# Shaping a minibinder for 8-oxo-dGTP diphosphatase

The target is 8-oxo-dGTP diphosphatase from Gammaproteobacteria.

Target sequence: MKTIHAVAGILMRNSRLLVAERPKGKPYSGFWEFPGGKIEQNESGESALKRELQEELGIEVMAASHLFDHTYSYPDKIVHLEIWLVAEFSGEPKSLENQAIQWLTREEILSLPLLEGNWPVMDKLVSIF

Starting binder: SEVEELEEQIVRLEKKKEKVEEKKKQGKMPPQVAENKIFFLQLLIDYVKKKLKEQKKKEKEQQ

A model of the two together, with the target as the first chain:
């Protein structure tokens, strides 16, 4: 049983939310999710968030807050996902790892085929706010 | 019922959004921070409304 620890960031600007496409070679390639990635050995979630967002998007995270954790159980793995709110960042997000990124309005977010796992995250967000 | 629970969630979120709007109007919160919170709360409201519509359709089809 493989266990993966990961982070995801919620980035908002100008009444839009930033989403990224799943990388090629991963399950559900072509579906959209919050940007982020795996936490490495001896790395905190905050450090992983800052590193991943710099690598993928070219931005510097200036302030971020941990919101909650969510656990996905799959037949071959367990994923522990930390959900972070990125309150402040500098730079303009750009696709640096061949993933598509988009700033989406509320209507666009709700109409796109997000990863099936994103809906439990949305339910959790509803419950804590 | 599930419909009632979803309706209560909407009311709660709407009230939270109203409080943020009031704080913004009173100058008790930076405008950019308030706008992000209002955006996020409205996204959650729209999500729950979508679930509510789907739940009402499901219950109507079971009649």
């Amino acid at each position: 049983m493989k266990t993966i620890h990961a982070v995801a960031g919620i980035l908002m600007r100008n009444s839009r939310l930033l989403v990224a496409e799943r990388p090629k070679g991963k399950p559900y390639s072509g579906f959209w999710e919050f940007p982020g990635g795996k936490i490495e050995q001896n790395e905190s979630g905050e450090s992983a968030l800052k590193r991943e967002l710099q690598e993928e998007l070219g931005i510097e995270v200036m302030a971020a807050s941990h919101l909650f954790d969510h656990t996905y159980s799959y037949p071959d793995k367990i994923v522990h996902l930390e959900i972070w709110l990125v309150a402040e960042f500098s730079g303009e997000p750009k696709s640096l790892e061949n993933q598509a990124i988009q700033w989406l309005t509320r209507e666009e977010i709700l109409s796109l085929p997000l990863l099936e796992g994103n809906w439990p995250v949305m339910d959790k967000l509803v419950s804590i706010f | 019922s599930e419909v009632e629970e979803l309706e209560e969630q909407i009311v709660r979120l709407e009230k939270k959004k109203e409080k943020v709007e009031e704080k913004k109007k009173q100058g008790k919160m930076p405008p950019q921070v308030a706008e992000n919170k209002i955006f996020f709360l409205q996204l959650l409201i729209d999500y729950v409304k979508k679930k509510l519509k789907e739940q009402k359709k499901k219950e109507k089809e079971q009649q």

Nothing here was measured: every structure and every effect on binding is a computed prediction.

## The binder's second helix

The first design changes binder proline 31 to valine, asparagine 36 to aspartate and phenylalanine 39 to methionine. Pro31 has no lasting contact, Asn36 rests on target Met12, and Phe39 lies against target Met12, Ser15, Arg16, Leu17 and Arg106. What do these mutations do to binding?

They are predicted to strengthen it, making this the working design, which later mutations build on and are compared with. Asp36 adds contact with target Arg13 and a hydrogen bond to the Ser15 backbone, while Met39 gives up Leu17, which binder Phe40 picks up. Val31 stays off the target. A better grip on the Ser15 loop may explain the gain, though no mutation can be credited alone.

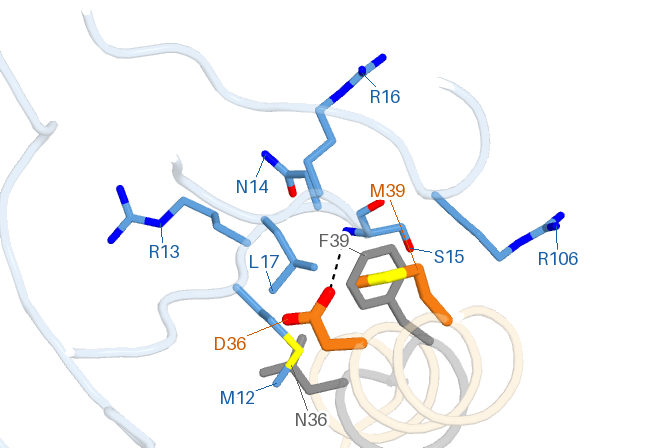
Phenylalanine 39 to methionine and asparagine 36 to aspartate near target Met12, Arg13 and Ser15, with old side chains gray, new ones orange and target residues blue. Here and below, any dashes link polar atoms that lie close in one sampled model; the description keeps to bonds found in a majority of the models.

Next, binder aspartate 36 goes to leucine, phenylalanine 40 to methionine and leucine 43 to lysine. Asp36 holds the loop, Phe40 contacts target Ile10, Met12, Leu17, Leu125 and Phe129, and Leu43 meets target Arg106, Ile109 and Leu110. Does this variant outperform the working design?

No, it is predicted to underperform badly, with no reliable placement on the target. Leucine's side chain cannot hydrogen-bond, and lysine brings a positive charge to a greasy patch beside target Arg106; either could be costly.

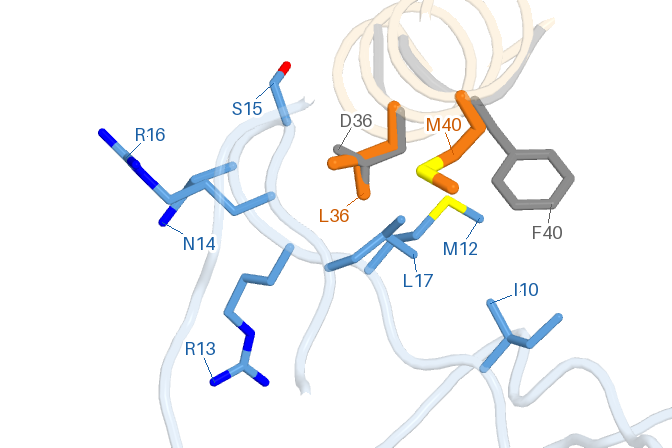
Phenylalanine 40 to methionine and aspartate 36 to leucine, overlaid on the earlier pose near target Ile10, Met12 and Ser15.

Now take binder leucine 43 to glycine and tyrosine 47 to glutamate. Leu43 covers target Ile109 and Leu110, while Tyr47 lies on target Met122, Asp123 and Val126 and hydrogen-bonds to Asp123. After these mutations, how well does the binder bind?

Probably far less well, as the model cannot settle on a pose. Glycine removes a packing side chain and tends to loosen helices, and glutamate likely repels Asp123.

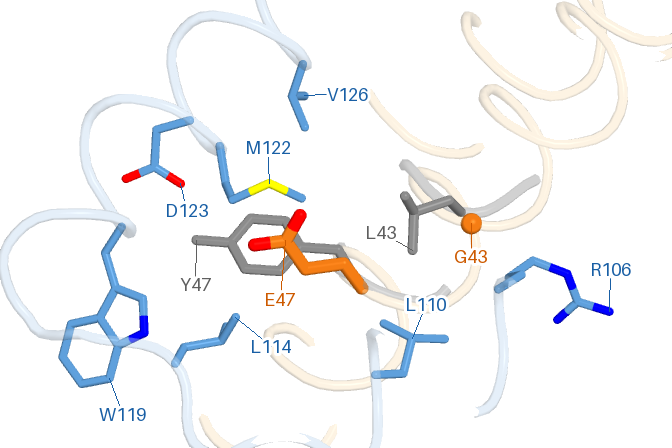
Tyrosine 47 to glutamate and leucine 43 to glycine, overlaid on the earlier pose near target Leu110, Met122 and Asp123.

Another design changes binder methionine 39 to aspartate, glutamine 42 to histidine and leucine 43 to methionine. All three original residues touch target Arg106, with Met39 also reaching Met12 and the loop, and Leu43 reaching Ile109 and Leu110. Do these mutations hurt binding?

Yes, severely, according to the prediction, which leaves the binder's position uncertain. Short, charged aspartate may be a poor substitute where both phenylalanine and methionine supplied nonpolar surface.

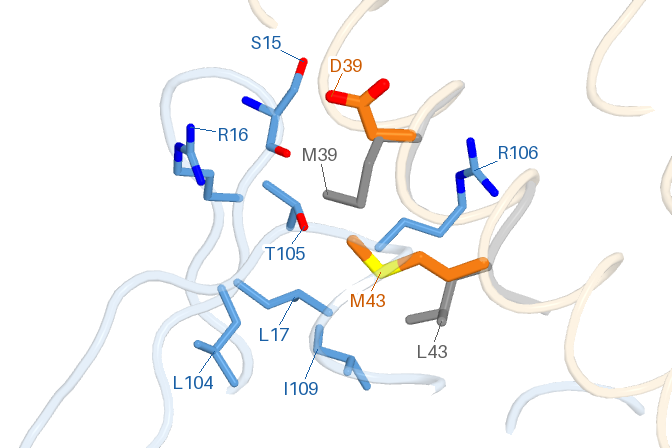
Leucine 43 to methionine and methionine 39 to aspartate, overlaid on the earlier pose near target Arg16, Arg106 and Ile109.

Binder aspartate 46 forms a salt bridge with target Arg106 and touches Leu110, and binder valine 48 rests on target Val126. Are aspartate 46 to asparagine and valine 48 to isoleucine a help, a hindrance or neither?

A large predicted hindrance, with no dependable pose. Asparagine keeps the shape but loses the charge that pairs with Arg106, and isoleucine may crowd Val126.

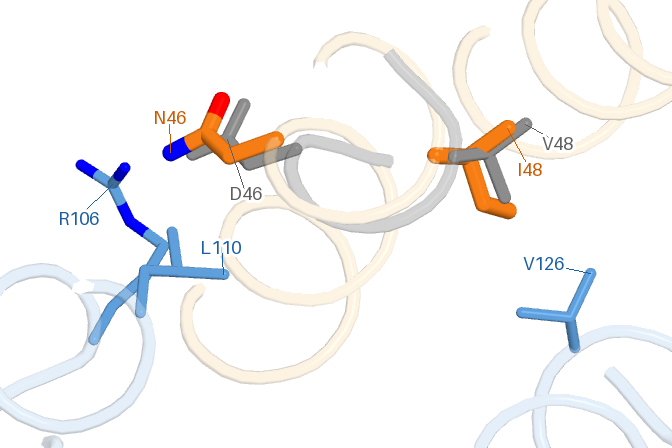
Aspartate 46 to asparagine and valine 48 to isoleucine, overlaid on the earlier pose near target Arg106, Leu110 and Val126.

## The rim and the nonpolar center

In the binder's first helix, lysine 16 leans on Phe129, the target's last residue, and hydrogen-bonds to its backbone. Binder lysine 50 only grazes target Leu110. What do lysine 16 to glutamate and lysine 50 to arginine do to binding?

They are predicted to weaken it. Arg50 gains a hydrogen bond to the Leu110 backbone, but Glu16 loses the one to Phe129, and binder Arg12, Phe40 and Tyr47 also shed contacts. The negatively charged end of the target chain probably prefers a positive neighbor.

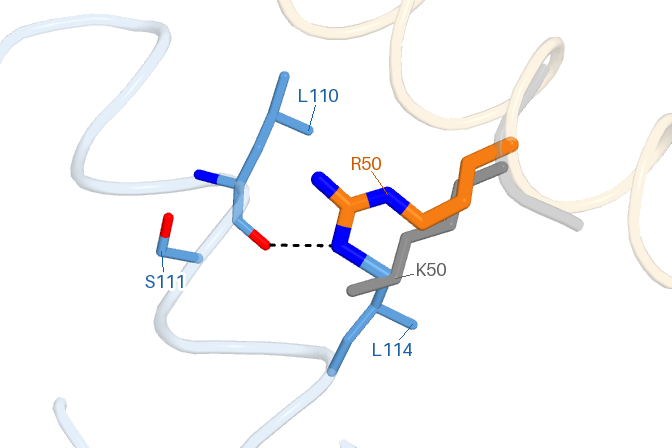
Lysine 50 to arginine beside target Leu110, Ser111 and Leu114.

The next design takes binder glutamate 35 to arginine, leucine 41 to phenylalanine and tyrosine 47 to histidine. Glu35 brushes target Ser15, Leu41 touches Phe129, and Tyr47 spans Met122, Asp123 and Val126. Does this variant outperform the working design?

No, it underperforms in the prediction. Arg35 and Phe41 touch what their predecessors did. His47 keeps the Asp123 hydrogen bond and meets target Trp119 but loses Val126, while binder Phe40 slips off Ile10 and Leu17. A smaller polar ring may do only part of tyrosine's job.

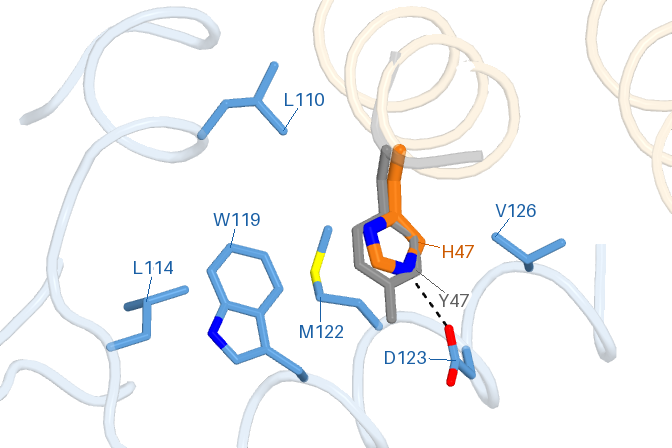
Tyrosine 47 to histidine among target Trp119, Met122, Asp123 and Val126.

Binder leucine 13 and phenylalanine 40 both touch target Phe129, with Phe40 also reaching the hollow around Ile10, Met12 and Leu125. After leucine 13 to threonine and phenylalanine 40 to tryptophan, how well does the binder bind?

Probably much less well, and no convincing complex is predicted. Tryptophan may be too bulky for the hollow, while threonine offers Phe129 less nonpolar surface.

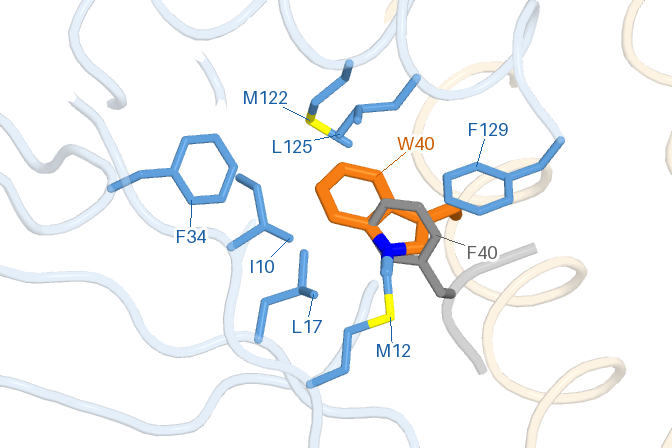
Phenylalanine 40 to tryptophan among target Ile10, Met12, Leu125 and Phe129.

Binder Asp36 hydrogen-bonds to the target's Ser15 backbone, and Tyr47 to its Asp123. Does changing aspartate 36 to histidine and tyrosine 47 to serine hurt binding?

Yes, the predicted damage is large and the pose unresolved. Serine has a hydroxyl but presumably lacks the reach and packing surface of tyrosine, and histidine may fit the loop poorly.

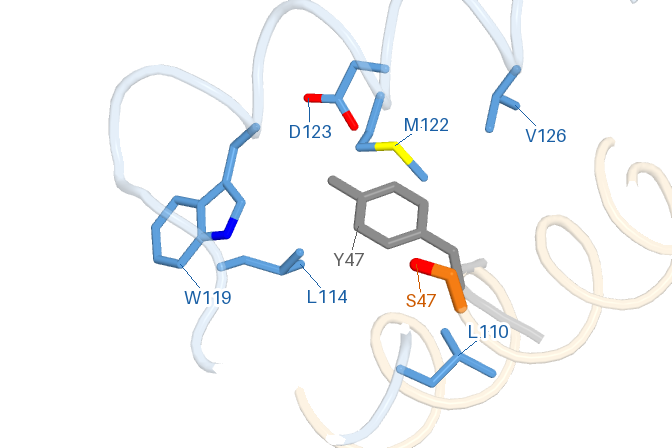
Tyrosine 47 to serine, overlaid on the earlier pose near target Met122, Asp123 and Val126.

Consider binder leucine 44 to isoleucine, tyrosine 47 to valine and lysine 50 to arginine. Leu44 nestles against target Leu125, Val126 and Phe129, Tyr47 bonds to Asp123, and Lys50 skims Leu110. Is this set a help, a hindrance or neither?

A major hindrance in the model, which finds no trustworthy placement. Valine cannot bond to Asp123, and both it and isoleucine branch close to the backbone, which may suit this helix poorly.

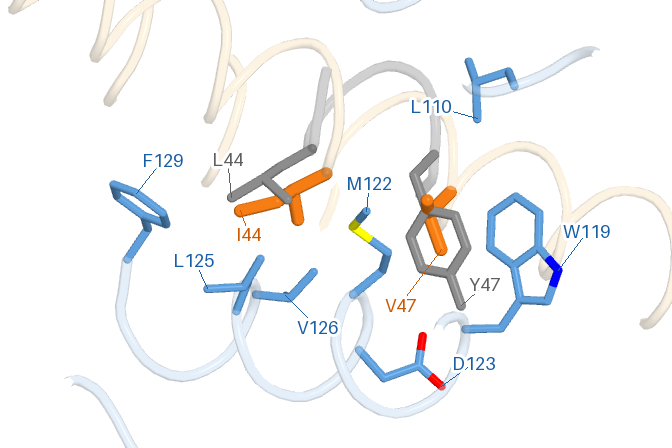
Tyrosine 47 to valine and leucine 44 to isoleucine near target Asp123, Leu125, Val126 and Phe129.

Binder Leu43 touches target Arg106, Ile109 and Leu110, and binder Val48 touches Val126. What do leucine 43 to valine and valine 48 to isoleucine do to binding?

They are expected to weaken it greatly. Val43 no longer reaches Leu110, Ile48 finds no partner beyond Val126, and binder Phe40 loses Leu17. One side chain may be too short and the other too large.

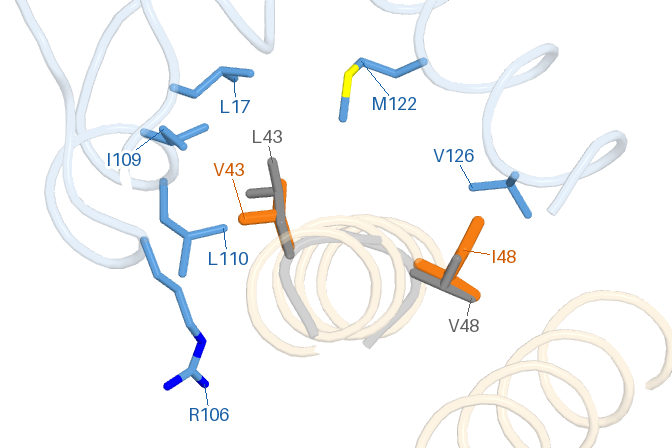
Leucine 43 to valine and valine 48 to isoleucine near target Ile109, Leu110 and Val126.

## Around the target's last helix

Binder arginine 12 hydrogen-bonds to the backbone of target Val126 and Phe129, while binder aspartate 36 holds the Ser15 loop. Does a variant with arginine 12 to methionine and aspartate 36 to glutamine outperform the working design?

No, it is predicted to fall far short, without a credible pose. Methionine cannot donate those hydrogen bonds, and glutamine is longer than aspartate and uncharged, so both attachments may suffer.

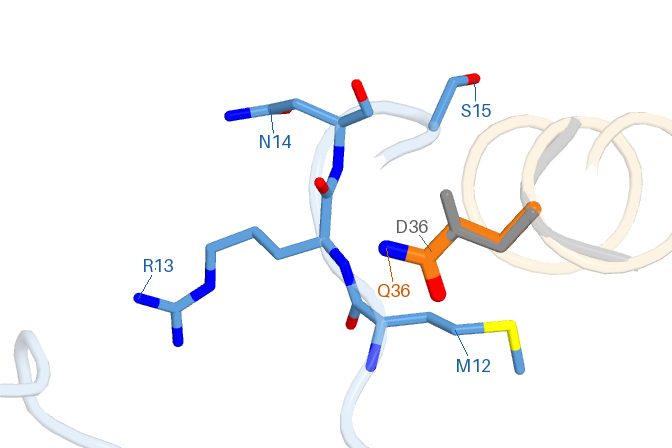
Aspartate 36 to glutamine, overlaid on the earlier pose near target Met12, Arg13, Asn14 and Ser15.

Binder glutamine 9 rests on target Val126, and binder phenylalanine 40 occupies the hollow by Ile10 and Leu125. After glutamine 9 to asparagine and phenylalanine 40 to tyrosine, how well does the binder bind?

Probably far less well; the computed pose is unreliable. Tyrosine may bury a hydroxyl among nonpolar side chains, and asparagine may fall short of Val126.

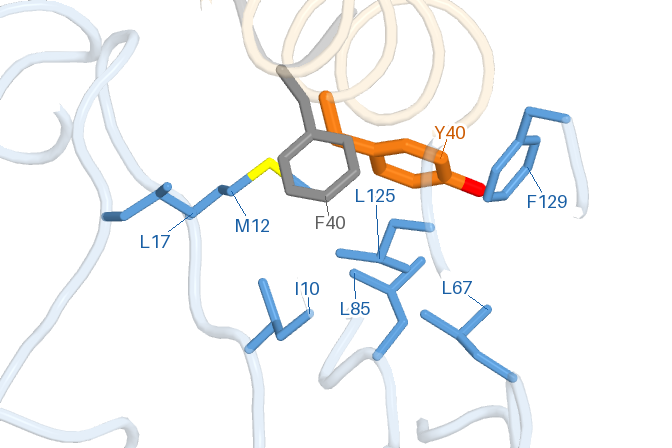
Phenylalanine 40 to tyrosine among target Ile10, Met12, Leu17 and Leu125.

Next come binder glutamate 35 to aspartate, at a position that hardly meets target Ser15, and valine 48 to alanine, facing Val126. Do these mutations hurt binding?

No, they are predicted to help, and this becomes the working design. Asp35 remains marginal and Ala48 still touches Val126. Binder Arg12 gains a hydrogen bond to the Ser127 backbone, while Leu41 leaves Phe129. Small, helix-friendly alanine may let the binder settle closer, consistent with the poor showing of both Ile48 designs.

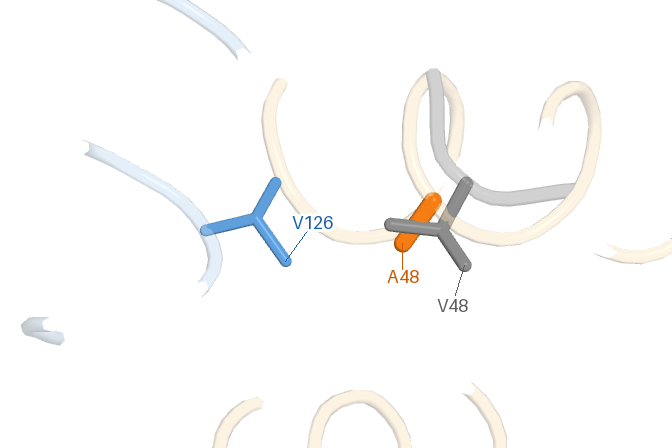
Valine 48 to alanine beside target Val126.

Binder lysine 16 packs against target Phe129 and bonds to its backbone, whereas binder glutamate 54 has no persistent contact. Are lysine 16 to arginine and glutamate 54 to methionine a help, a hindrance or neither?

A predicted help, so both pass into the working design. Arg16 keeps lysine's contacts, Met54 makes no lasting ones, and binder Phe40 loses target Leu17. The contacts do not explain the gain.

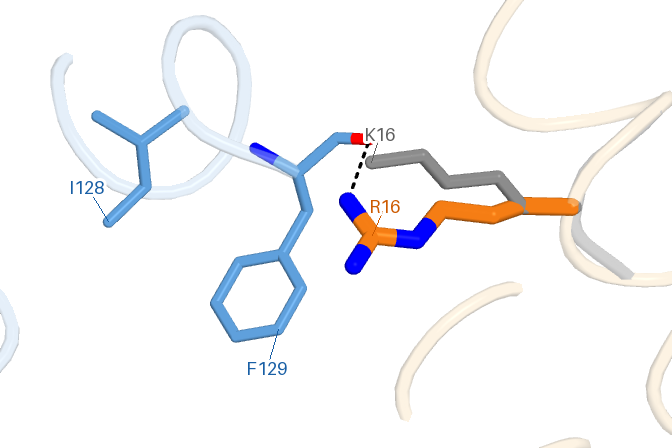
Lysine 16 to arginine beside target Ile128 and Phe129.

## Asp123 and the Ser15 loop on the target

Binder tyrosine 47 now lies on target Trp119, Met122, Asp123 and Val126. It hydrogen-bonds to Asp123, which also forms a salt bridge with binder lysine 51. What do tyrosine 47 to phenylalanine and lysine 51 to glutamate do to binding?

They sharply weaken predicted binding and leave the pose in doubt. Asp123 probably loses both partners, since phenylalanine lacks the hydroxyl and glutamate reverses the charge.

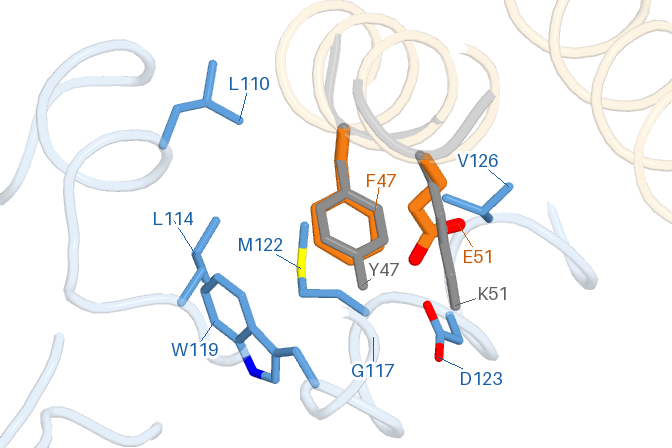
Tyrosine 47 to phenylalanine and lysine 51 to glutamate, overlaid on the earlier pose near target Trp119, Met122 and Asp123.

Binder Phe40 touches target Ile10, Met12, Leu125 and Phe129, and Lys51 pairs with Asp123. Does a variant with phenylalanine 40 to leucine and lysine 51 to serine outperform the working design?

No, its predicted binding is much poorer. Leu40 keeps only Met12 and Phe129, Ser51 has no lasting contact, and binder Tyr47 loses Trp119. An underfilled hollow and a missing salt bridge likely both contribute.

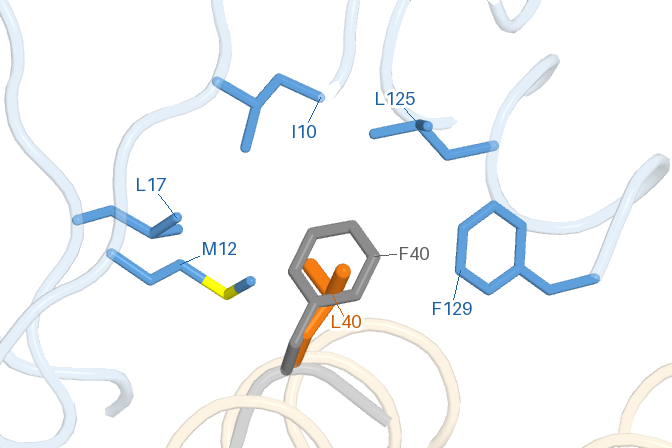
Phenylalanine 40 to leucine near target Ile10, Met12, Leu125 and Phe129.

Binder Asp36 now bonds to the backbone of both target Asn14 and Ser15, and Lys51 still pairs with Asp123. After aspartate 36 to leucine and lysine 51 to arginine, how well does the binder bind?

Probably far less well, and the modelled pose shifts. Leu36 moves onto target Ile10, Met12 and Leu125, and Arg51 makes no steady contact despite its charge. Binder Arg16 and Gln32 gain hydrogen bonds, but Arg12 loses those to Val126 and Ser127. Leucine may be drawn to the nonpolar hollow, pulling the binder out of register.

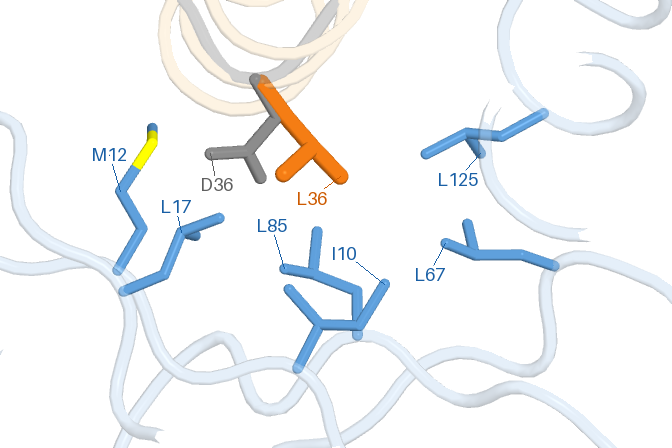
Aspartate 36 to leucine near target Ile10, Met12 and Leu125, with the old binder overlaid on the new pose.

Binder Gln9 touches target Val126, binder Arg16 holds Phe129, and Asp36 grips the loop. Does changing glutamine 9 to leucine, arginine 16 to lysine and aspartate 36 to glutamate hurt binding?

Yes, heavily, in a prediction that yields no firm pose. Lys16 worked in earlier designs, so suspicion falls more on Leu9 or on Glu36, which may be too long for the loop.

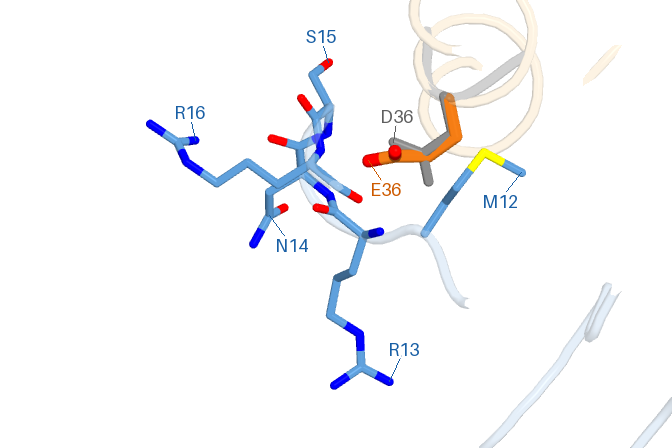
Aspartate 36 to glutamate, overlaid on the earlier pose near target Met12, Arg13, Asn14 and Ser15.

## What this target wants

The best design overall carries Val31, Asp35, Asp36, Met39, Ala48, Arg16 and Met54. It is predicted to bind far better than the starting binder, with a confidently modelled interface.

Final binder: SEVEELEEQIVRLEKRKEKVEEKKKQGKMPVQVADDKIMFLQLLIDYAKKKLKMQKKKEKEQQ

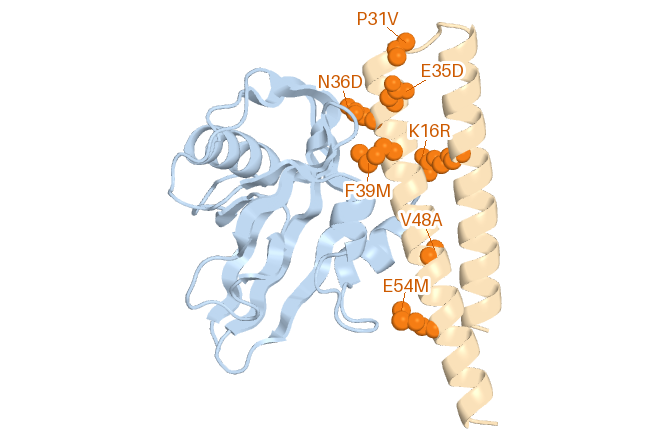
The final complex, with the target pale blue, the binder pale orange and side chains that differ from the start as orange spheres.

Because mutations always came in groups, each preference is an inference. The predictions favor a nonpolar center on the binder's second helix: Phe40 in the target's Ile10–Leu125 hollow, Leu43 against Ile109 and Leu110, Leu44 against Leu125 and Phe129, Met39 beside Met12, and a small residue at 48 facing Val126.

Around that center they favor well-matched polar groups. Binder Tyr47 supplies both a ring and a hydrogen bond to target Asp123, which Lys51 also engages. Binder Asp46 pairs with target Arg106, short Asp36 holds the Asn14–Ser15 backbone, and binder Arg12 and Arg16 clasp the target's C-terminal end.

The predictions argue against resizing binder Phe40 or Leu43, replacing Tyr47, enlarging position 36 or 48, and placing negative charge near target Asp123 or Phe129. Even swaps that keep the charge or the greasiness deserve caution, because length and shape appear to matter as well.